Minibinder design against a bacterial AraC family transcriptional regulator

The surface that the binder covers is a mostly helical patch in the C-terminal half of the target, a bacterial AraC family transcriptional regulator. The binder is a 67-residue miniprotein with four helices. All structures and changes in binding described here come from computation, not from experiment.

Target sequence: MTLNIENMVCDRCIMVVDSLLRRLGYTVSSVTLGSAQIAESLDSDALASLAGELHNLGFELIEDAAKLTAQKVKTLLIGLARSGSGTRLKLSAWLEERTGVDYRTLVSAFSAVEGRTIENYFISQKIEYVKELLDYGRLTASEIAYRTGYSSVAHLSRQFRAVTGMTVTQYRLGGRRRPLDKV

Starting binder sequence: GLSEETLAELKDLLDEMKDYEPEAAKEFQSKVDNAEELTEEQADALIDQMQDKLMKNPDYEYWLFNQ

The predicted pose of the binder on its target:
Amino acid sequence: MTLNIENMVCDRCIMVVDSLLRRLGYTVSSVTLGSAQIAESLDSDALASLAGELHNLGFELIEDAAKLTAQKVKTLLIGLARSGSGTRLKLSAWLEERTGVDYRTLVSAFSAVEGRTIENYFISQKIEYVKELLDYGRLTASEIAYRTGYSSVAHLSRQFRAVTGMTVTQYRLGGRRRPLDKV
Amino acid sequence: GLSEETLAELKDLLDEMKDYEPEAAKEFQSKVDNAEELTEEQADALIDQMQDKLMKNPDYEYWLFNQ
């Protein structure tokens, strides 16, 4: 695969990057200014590890850095959506604290990779957790709203319908039942 | 009849509609006032119509997703 690497501006940089990749066990075909070719195709965990090593040496993976950033944000948002009362911080401040990255940079990277906003993704994850709790069947609407970070049952109901096309009641009755057409 | 939960949802949605789509709220007022006679299925269809109208208003959509 091709690795696009920022800050490779000299021959010493090429040697450093080549040495790093070989030390990590990769089969290096070439390293040139701004680019490296390896035989392997890296998954997101391996790319995250490589990006971290490059960052420690003053380099950045351009496209892979955005993918790694997006994956970190997704993991954090899934955890936050499932954490009960959530956080006392605004979502932007919370993500900056957890990533060490400016929120505008997170938004740009996430949108470029996922094709959707951070806020839209987060709401979708809250709604998936609401579905899980509804399927469990032992919680009141108030308990579900509390566990999923909604300020009220009414607000949960509005977002649930906006995201799923179903009311909470419709979901409890069938889960996969389509709403009737508007007659 | 309707559950207290469904009836409360209709009334709350009408109140929200008065804020964002006041002309549409006038259209739905009598339907919500008479909602006790609806089945749950009919009430869900009414909720769907009201929320579809509201979601066309970008100020409402922004408010809904920016808690």

Each candidate is made from the baseline, the best design so far, and compared with it. The first baseline is the starting binder, which the modelling cannot place reliably on the target. Edits always refer to binder residues.

Candidate 1. L64F is predicted to weaken binding. The edit exchanges a branched aliphatic side chain in helix 4 for a larger aromatic ring. The binder's position is uncertain both before and after, so no contact explains the decline, and L64 stays.

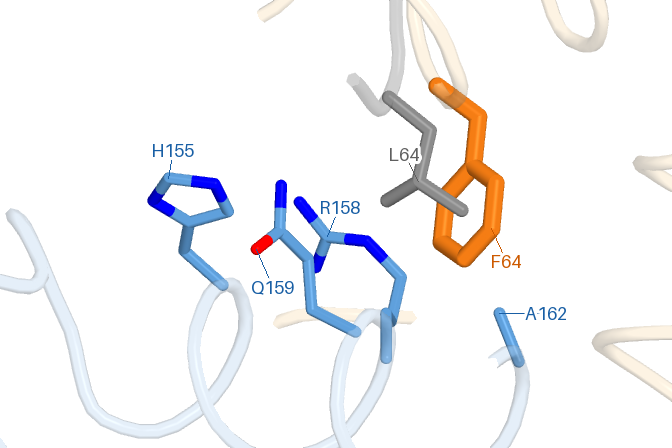
L64F near target H155, R158, Q159 and A162, with the old side chain in gray, the new one in orange and target residues in blue. Only one of the repeated predictions is pictured each time, with dashes for its possible hydrogen bonds; the text counts only contacts that most of the models share.

Candidate 2. E9D + D12S + Q51Y + L64Y underperforms in silico. Helix 1 has one acid shortened and another replaced by serine, while helices 3 and 4 each gain a tyrosine. No dependable binding mode emerges, and the loss cannot be assigned to any one edit. The set is dropped.

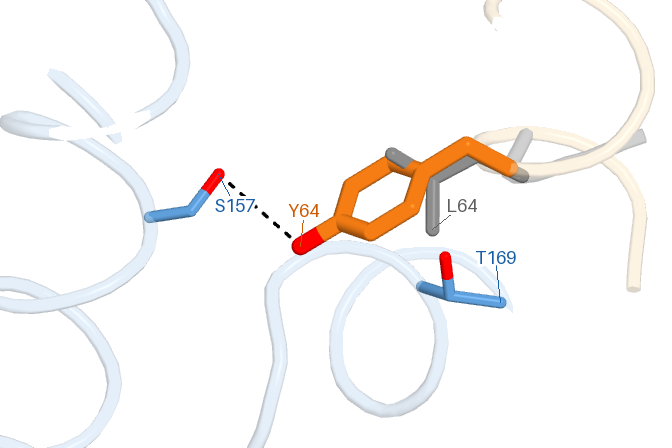
L64Y near target S157 and T169, with the old binder laid onto the new pose.

Candidate 3. With E5K + E41K + D52S + F65Q, predicted binding is weaker. These edits remove three acids from helices 1 and 3, add two lysines and make position 65 in helix 4 polar. The binder becomes considerably less negative but still finds no definite site, so the baseline stands.

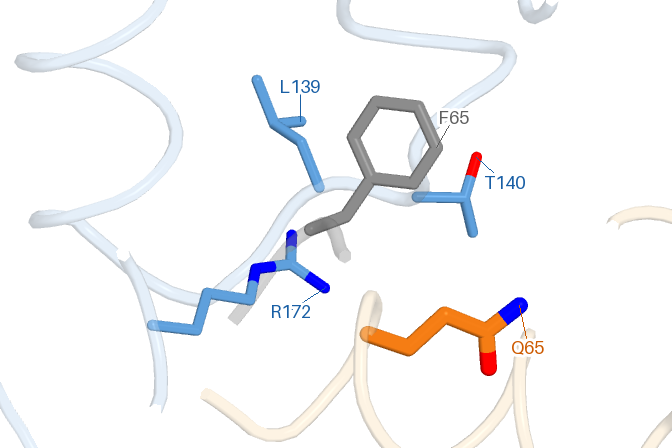
F65Q near target L139, T140 and R172, with the old binder laid onto the new pose.

Candidate 4. L13N is predicted to bind worse. A hydrophobic leucine in helix 1 becomes a small amide that can donate and accept hydrogen bonds. The model is too uncertain to show a partner for either side chain, and the edit is set aside.

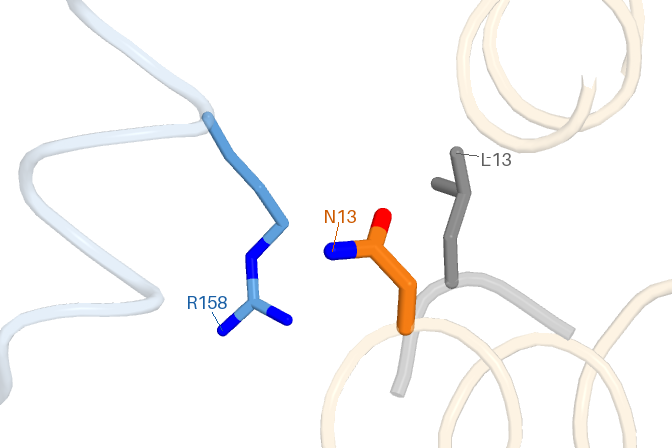
L13N beside target R158.

Candidate 5. E9D + D12N + E41N + I47V also weakens predicted binding. The edits are fairly conservative: a shorter acid at 9, amides for acids at 12 and 41, and a smaller branched residue at 47 in helix 3. Aspartate and asparagine are generally poor helix formers, which could contribute, but there is no trustworthy interface to inspect. None is kept.

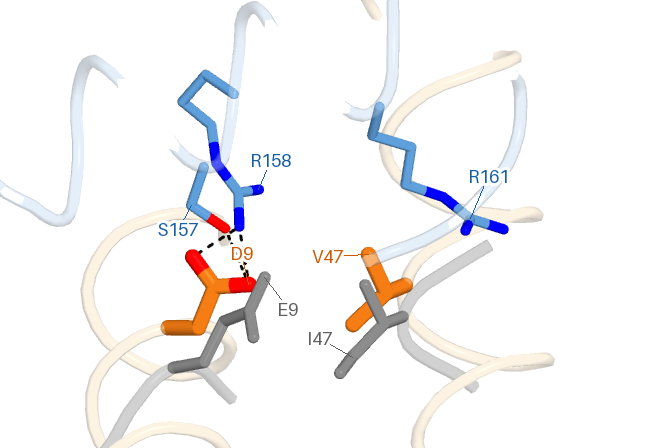
E9D and I47V with target S157, R158 and R161.

Candidate 6. E9L + E41R + D44M + F65L underperforms the baseline in silico. Acids in helices 1 and 3 give way to two hydrophobic residues and an arginine, and helix 4 trades a ring for leucine. The added nonpolar surface does not settle the binder on the target, and the baseline is unchanged.

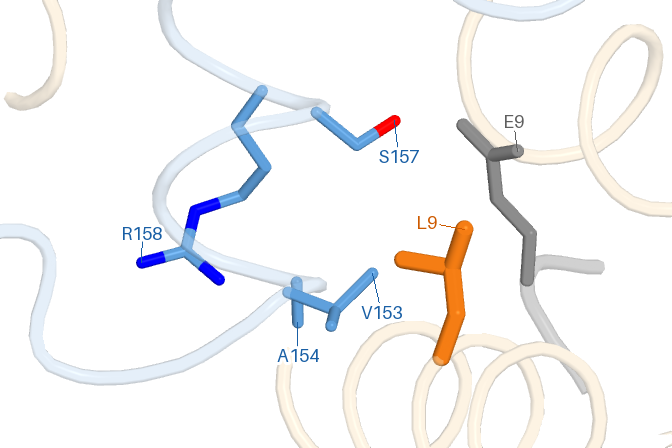
E9L near target V153, A154, S157 and R158.

Candidate 7. For E16D + D48E + L64K + F65N, predicted binding is weaker. The acids at 16 in helix 1 and 48 in helix 3 change length while keeping their charge, and two adjacent hydrophobic residues in helix 4 turn polar. Placement remains unresolved, so the effects cannot be read from contacts. The candidate is discarded.

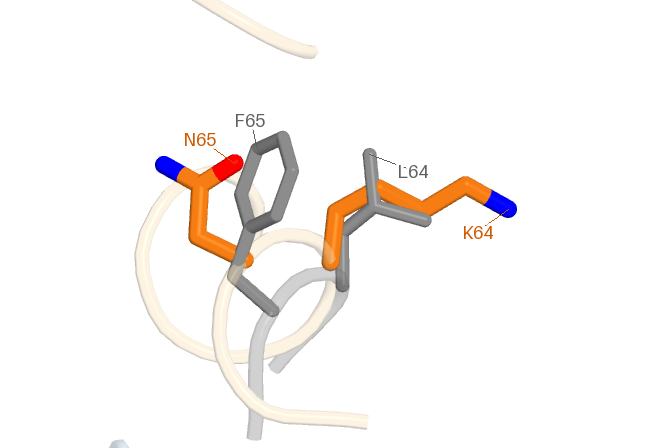
L64K and F65N, with the old binder laid onto the new pose and no target residue close enough to draw.

Candidate 8. E16R is predicted to weaken binding. This single edit reverses a charge in helix 1. That suggests an acid suits the position better than a base, although neither version docks clearly enough to show why. E16 is retained.

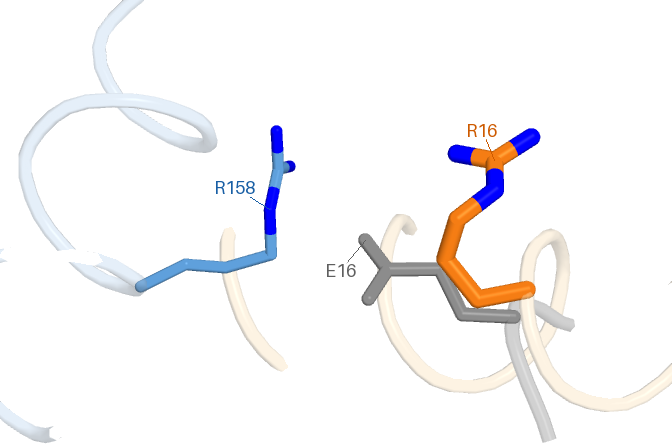
E16R beside target R158.

Candidate 9. D12S + E41A + Q51M + K53E leaves predicted binding about the same. Two acids become small neutral residues, while helix 3 also gains a methionine and swaps a lysine for glutamate. The edits may each matter little or may offset one another. The binder still lacks a clear site, and the starting sequence remains the baseline.

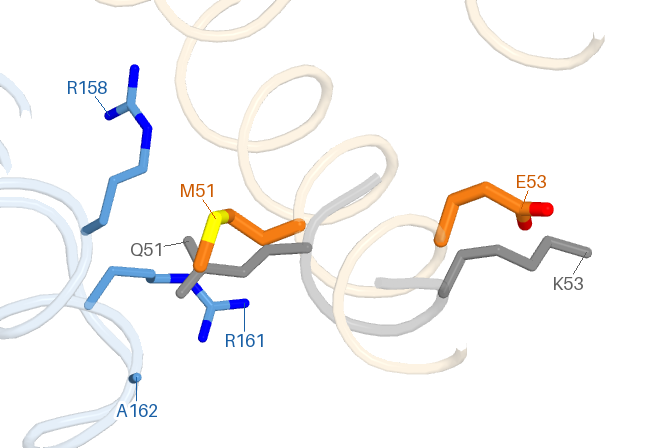
Q51M and K53E with target R158, R161 and A162.

Candidate 10. E9Q + E41A + D44L + Q51F is predicted to bind worse. Helix 1 loses a charge, and helix 3 becomes markedly more hydrophobic, including a ring at 51. No reliable contacts appear that would separate these effects, and the set is not adopted.

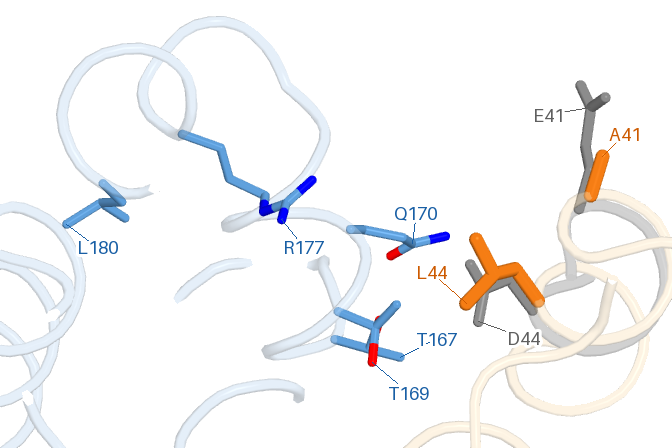
D44L and E41A with target T167, T169, Q170, R177 and L180.

Candidate 11. L13N + D19A + Q51F + F65M is predicted to strengthen binding. The binder now takes up a well-defined position. In helix 1, N13 hydrogen-bonds to target R158, while A19 makes no lasting contact. F51 in helix 3 lies against target R158, R161 and A162, a plausible fit because a flat ring can cover both the long stems of arginines and a small alanine. M65 in helix 4 also rests on A162, and its backbone hydrogen-bonds to target N120. L13N alone and Q51F in another set both came out worse earlier, so their value may depend on context, and no single edit earns the credit. All four enter the new baseline.

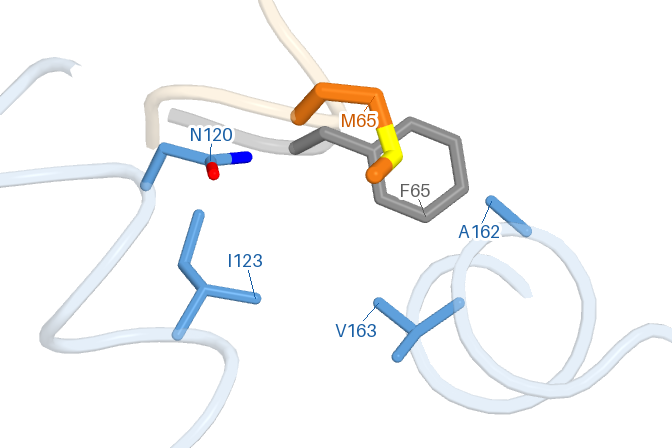
F65M among target N120, I123, A162 and V163, with the old binder laid onto the new pose.

Candidate 12. With M65D, predicted binding is far weaker. The methionine had covered target A162 and made a backbone hydrogen bond to N120, but with aspartate the whole binding mode becomes uncertain. Aspartate has the same backbone groups, so the side chain is the likely cause: it is short, charged and costly to strip of water against a nonpolar surface. M65 stays.

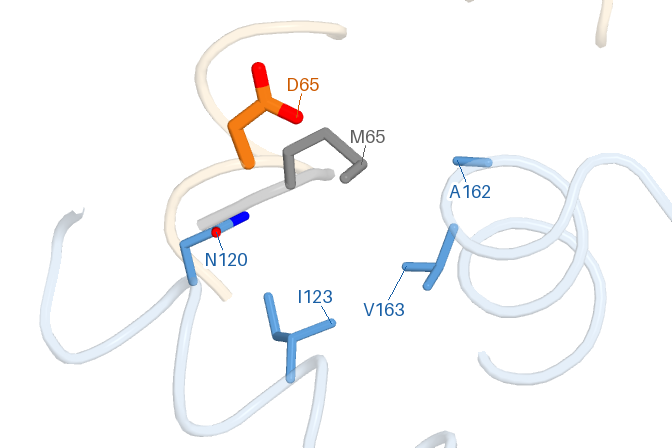
M65D among target N120, I123, A162 and V163, with the variant laid onto the earlier design's pose.

Candidate 13. E9Y is predicted to bind far worse. In the baseline, this helix 1 glutamate sits against target A154, and with tyrosine the binder no longer has a reliable position. The ring may be too bulky there, or the negative charge may be useful near the target's arginines. The modest original contact does not by itself explain so large a loss. E9 is kept.

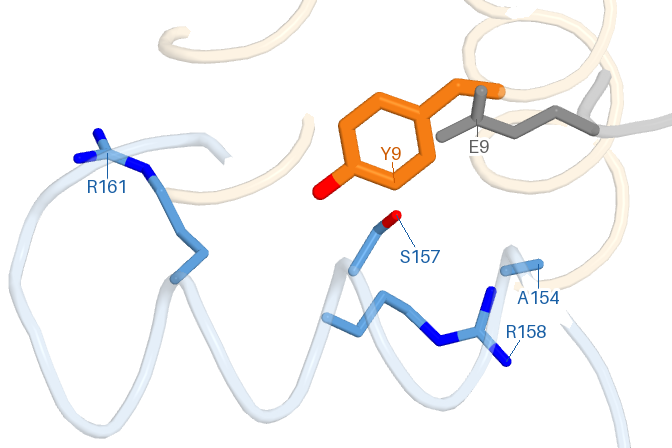
E9Y near target A154, S157, R158 and R161.

Candidate 14. W63Y outperforms the baseline in silico. Tryptophan and tyrosine at this helix 4 position both merely graze target H155, so the local contact does not account for the gain. The visible difference is in helix 3, where binder D52 gains a salt bridge to target R161. The smaller ring may let the helices settle slightly differently. Y63 is carried forward.

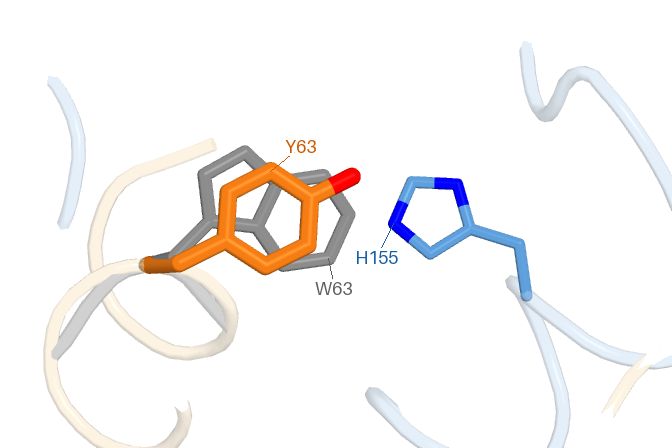
W63Y beside target H155.

Candidate 15. D12S + E41A + D44L + E61K is predicted to bind better. D12 in helix 1 had a hydrogen bond to target S152, contact with A154 and a salt bridge to R158, whereas S12 only hydrogen-bonds to R158. Binder E9 also loses its close fit against A154. Positions 41 and 44 in helix 3 and 61 in helix 4 have no persistent target contact before or after. The contacts therefore do not explain the improvement. Removing four acids could ease repulsion within a very acidic binder, but that is an inference, and no edit is isolated. The whole set joins the baseline.

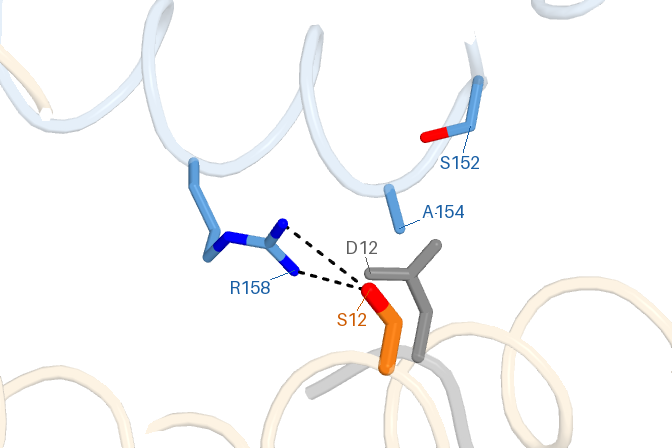
D12S with target S152, A154 and R158.

Candidate 16. E5Q + E9K + F51Y + Q67F weakens predicted binding by a large margin. In the baseline, E5 brushes target A141, E9 brushes A154 and S157, and the terminal Q67 lies lightly against I123, H155 and Q159. F51 has the more substantial role, covering R158, R161 and A162. After the edits, the binder cannot be placed with confidence. A lysine near the arginines or a hydroxyl on the packed ring could each be responsible. All four edits are dropped.

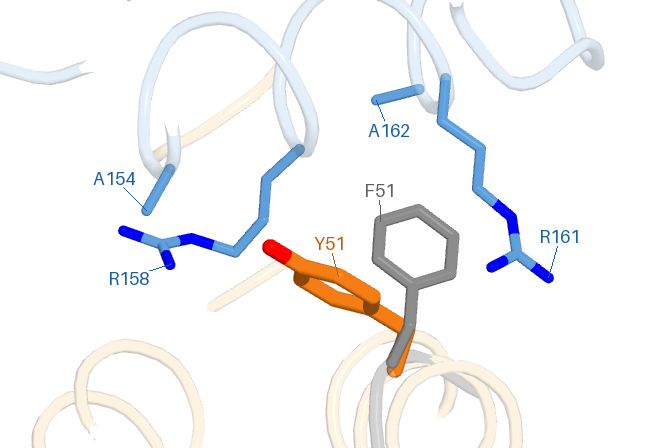
F51Y near target A154, R158, R161 and A162, with the variant laid onto the earlier design's pose.

Candidate 17. S12N + E16V + Y62L + Y63F underperforms badly in silico, and the defined interface disappears. Beforehand, S12 hydrogen-bonds to target R158, and E16 both lies along that arginine and forms a salt bridge with it. In helix 4, Y62 has no regular contact and Y63 only skims H155. Valine cannot pair with a charge, which makes E16V a reasonable suspect, though the other edits may contribute. The baseline holds.

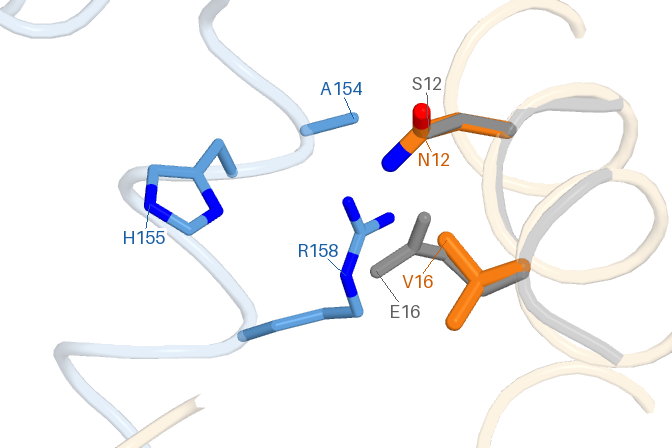
S12N and E16V near target A154, H155 and R158, with the variant laid onto the earlier design's pose.

Candidate 18. For K11Q + E16A + Q29L + M65F, predicted binding is much weaker. K11 in helix 1 and Q29 in helix 2 have no stable contact with the target, so suspicion falls on the other two positions. Alanine cannot make E16's salt bridge to target R158, and a rigid ring may fit less well than flexible M65 against A162 and V163. The variant has no dependable placement, the causes cannot be separated, and it is not kept.

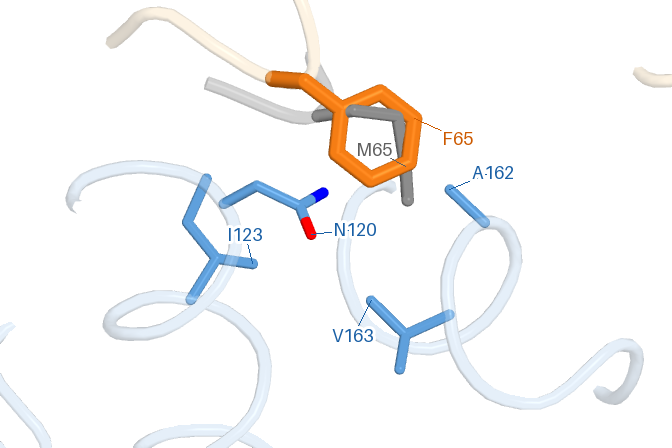
M65F among target N120, I123, A162 and V163.

The best design overall is candidate 15, which combines the edits of candidates 11, 14 and 15. It is predicted to bind far better than the starting binder and has a confidently modelled interface.

Final binder sequence: GLSEETLAELKSNLDEMKAYEPEAAKEFQSKVDNAEELTEAQALALIDQMFDKLMKNPDYKYYLMNQ

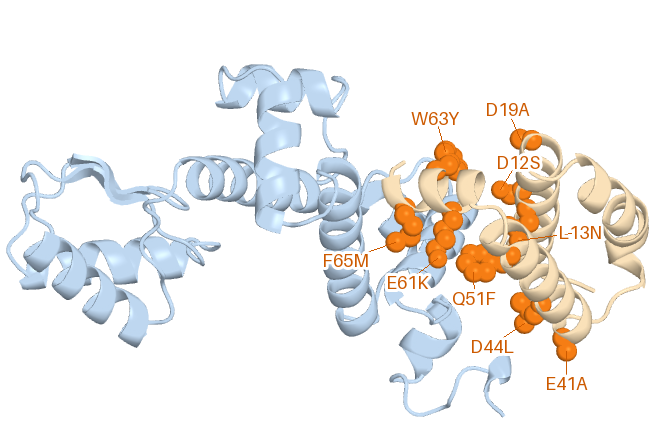
The whole final complex, with the target in pale blue, the binder in pale orange and side chains that differ from the start as orange spheres.

The predictions favor a binder that surrounds target R158 and R161 with acids and hydrogen-bond acceptors. R158 takes hydrogen bonds from binder S12, N13 and Y60 and a salt bridge from E16, while R161 pairs with binder D48 and D52. An acid looks preferable at 16, since every candidate that replaces this glutamate is predicted to bind worse. At 12, a small neutral hydroxyl is enough.

Beside this polar network, the models favor nonpolar cover for target A162 and its neighbors. Binder F51 supplies an aromatic ring across R158, R161 and A162, L64 an aliphatic side chain against R158, Q159 and A162, and M65 a flexible hydrophobic one over A162 and V163. Helix 4 is further held by backbone hydrogen bonds from L64 to target Q159 and from M65 to target N120, and by a hydrogen bond from N66 to target T117. At binder position 63, tyrosine is preferred to tryptophan.

The clearest things to avoid, according to the single-edit predictions, are aspartate at binder position 65, tyrosine at 9 and arginine at 16. Lysine at 9, tyrosine at 51 and a return to phenylalanine at 65 also call for caution, though each was tried only alongside other edits.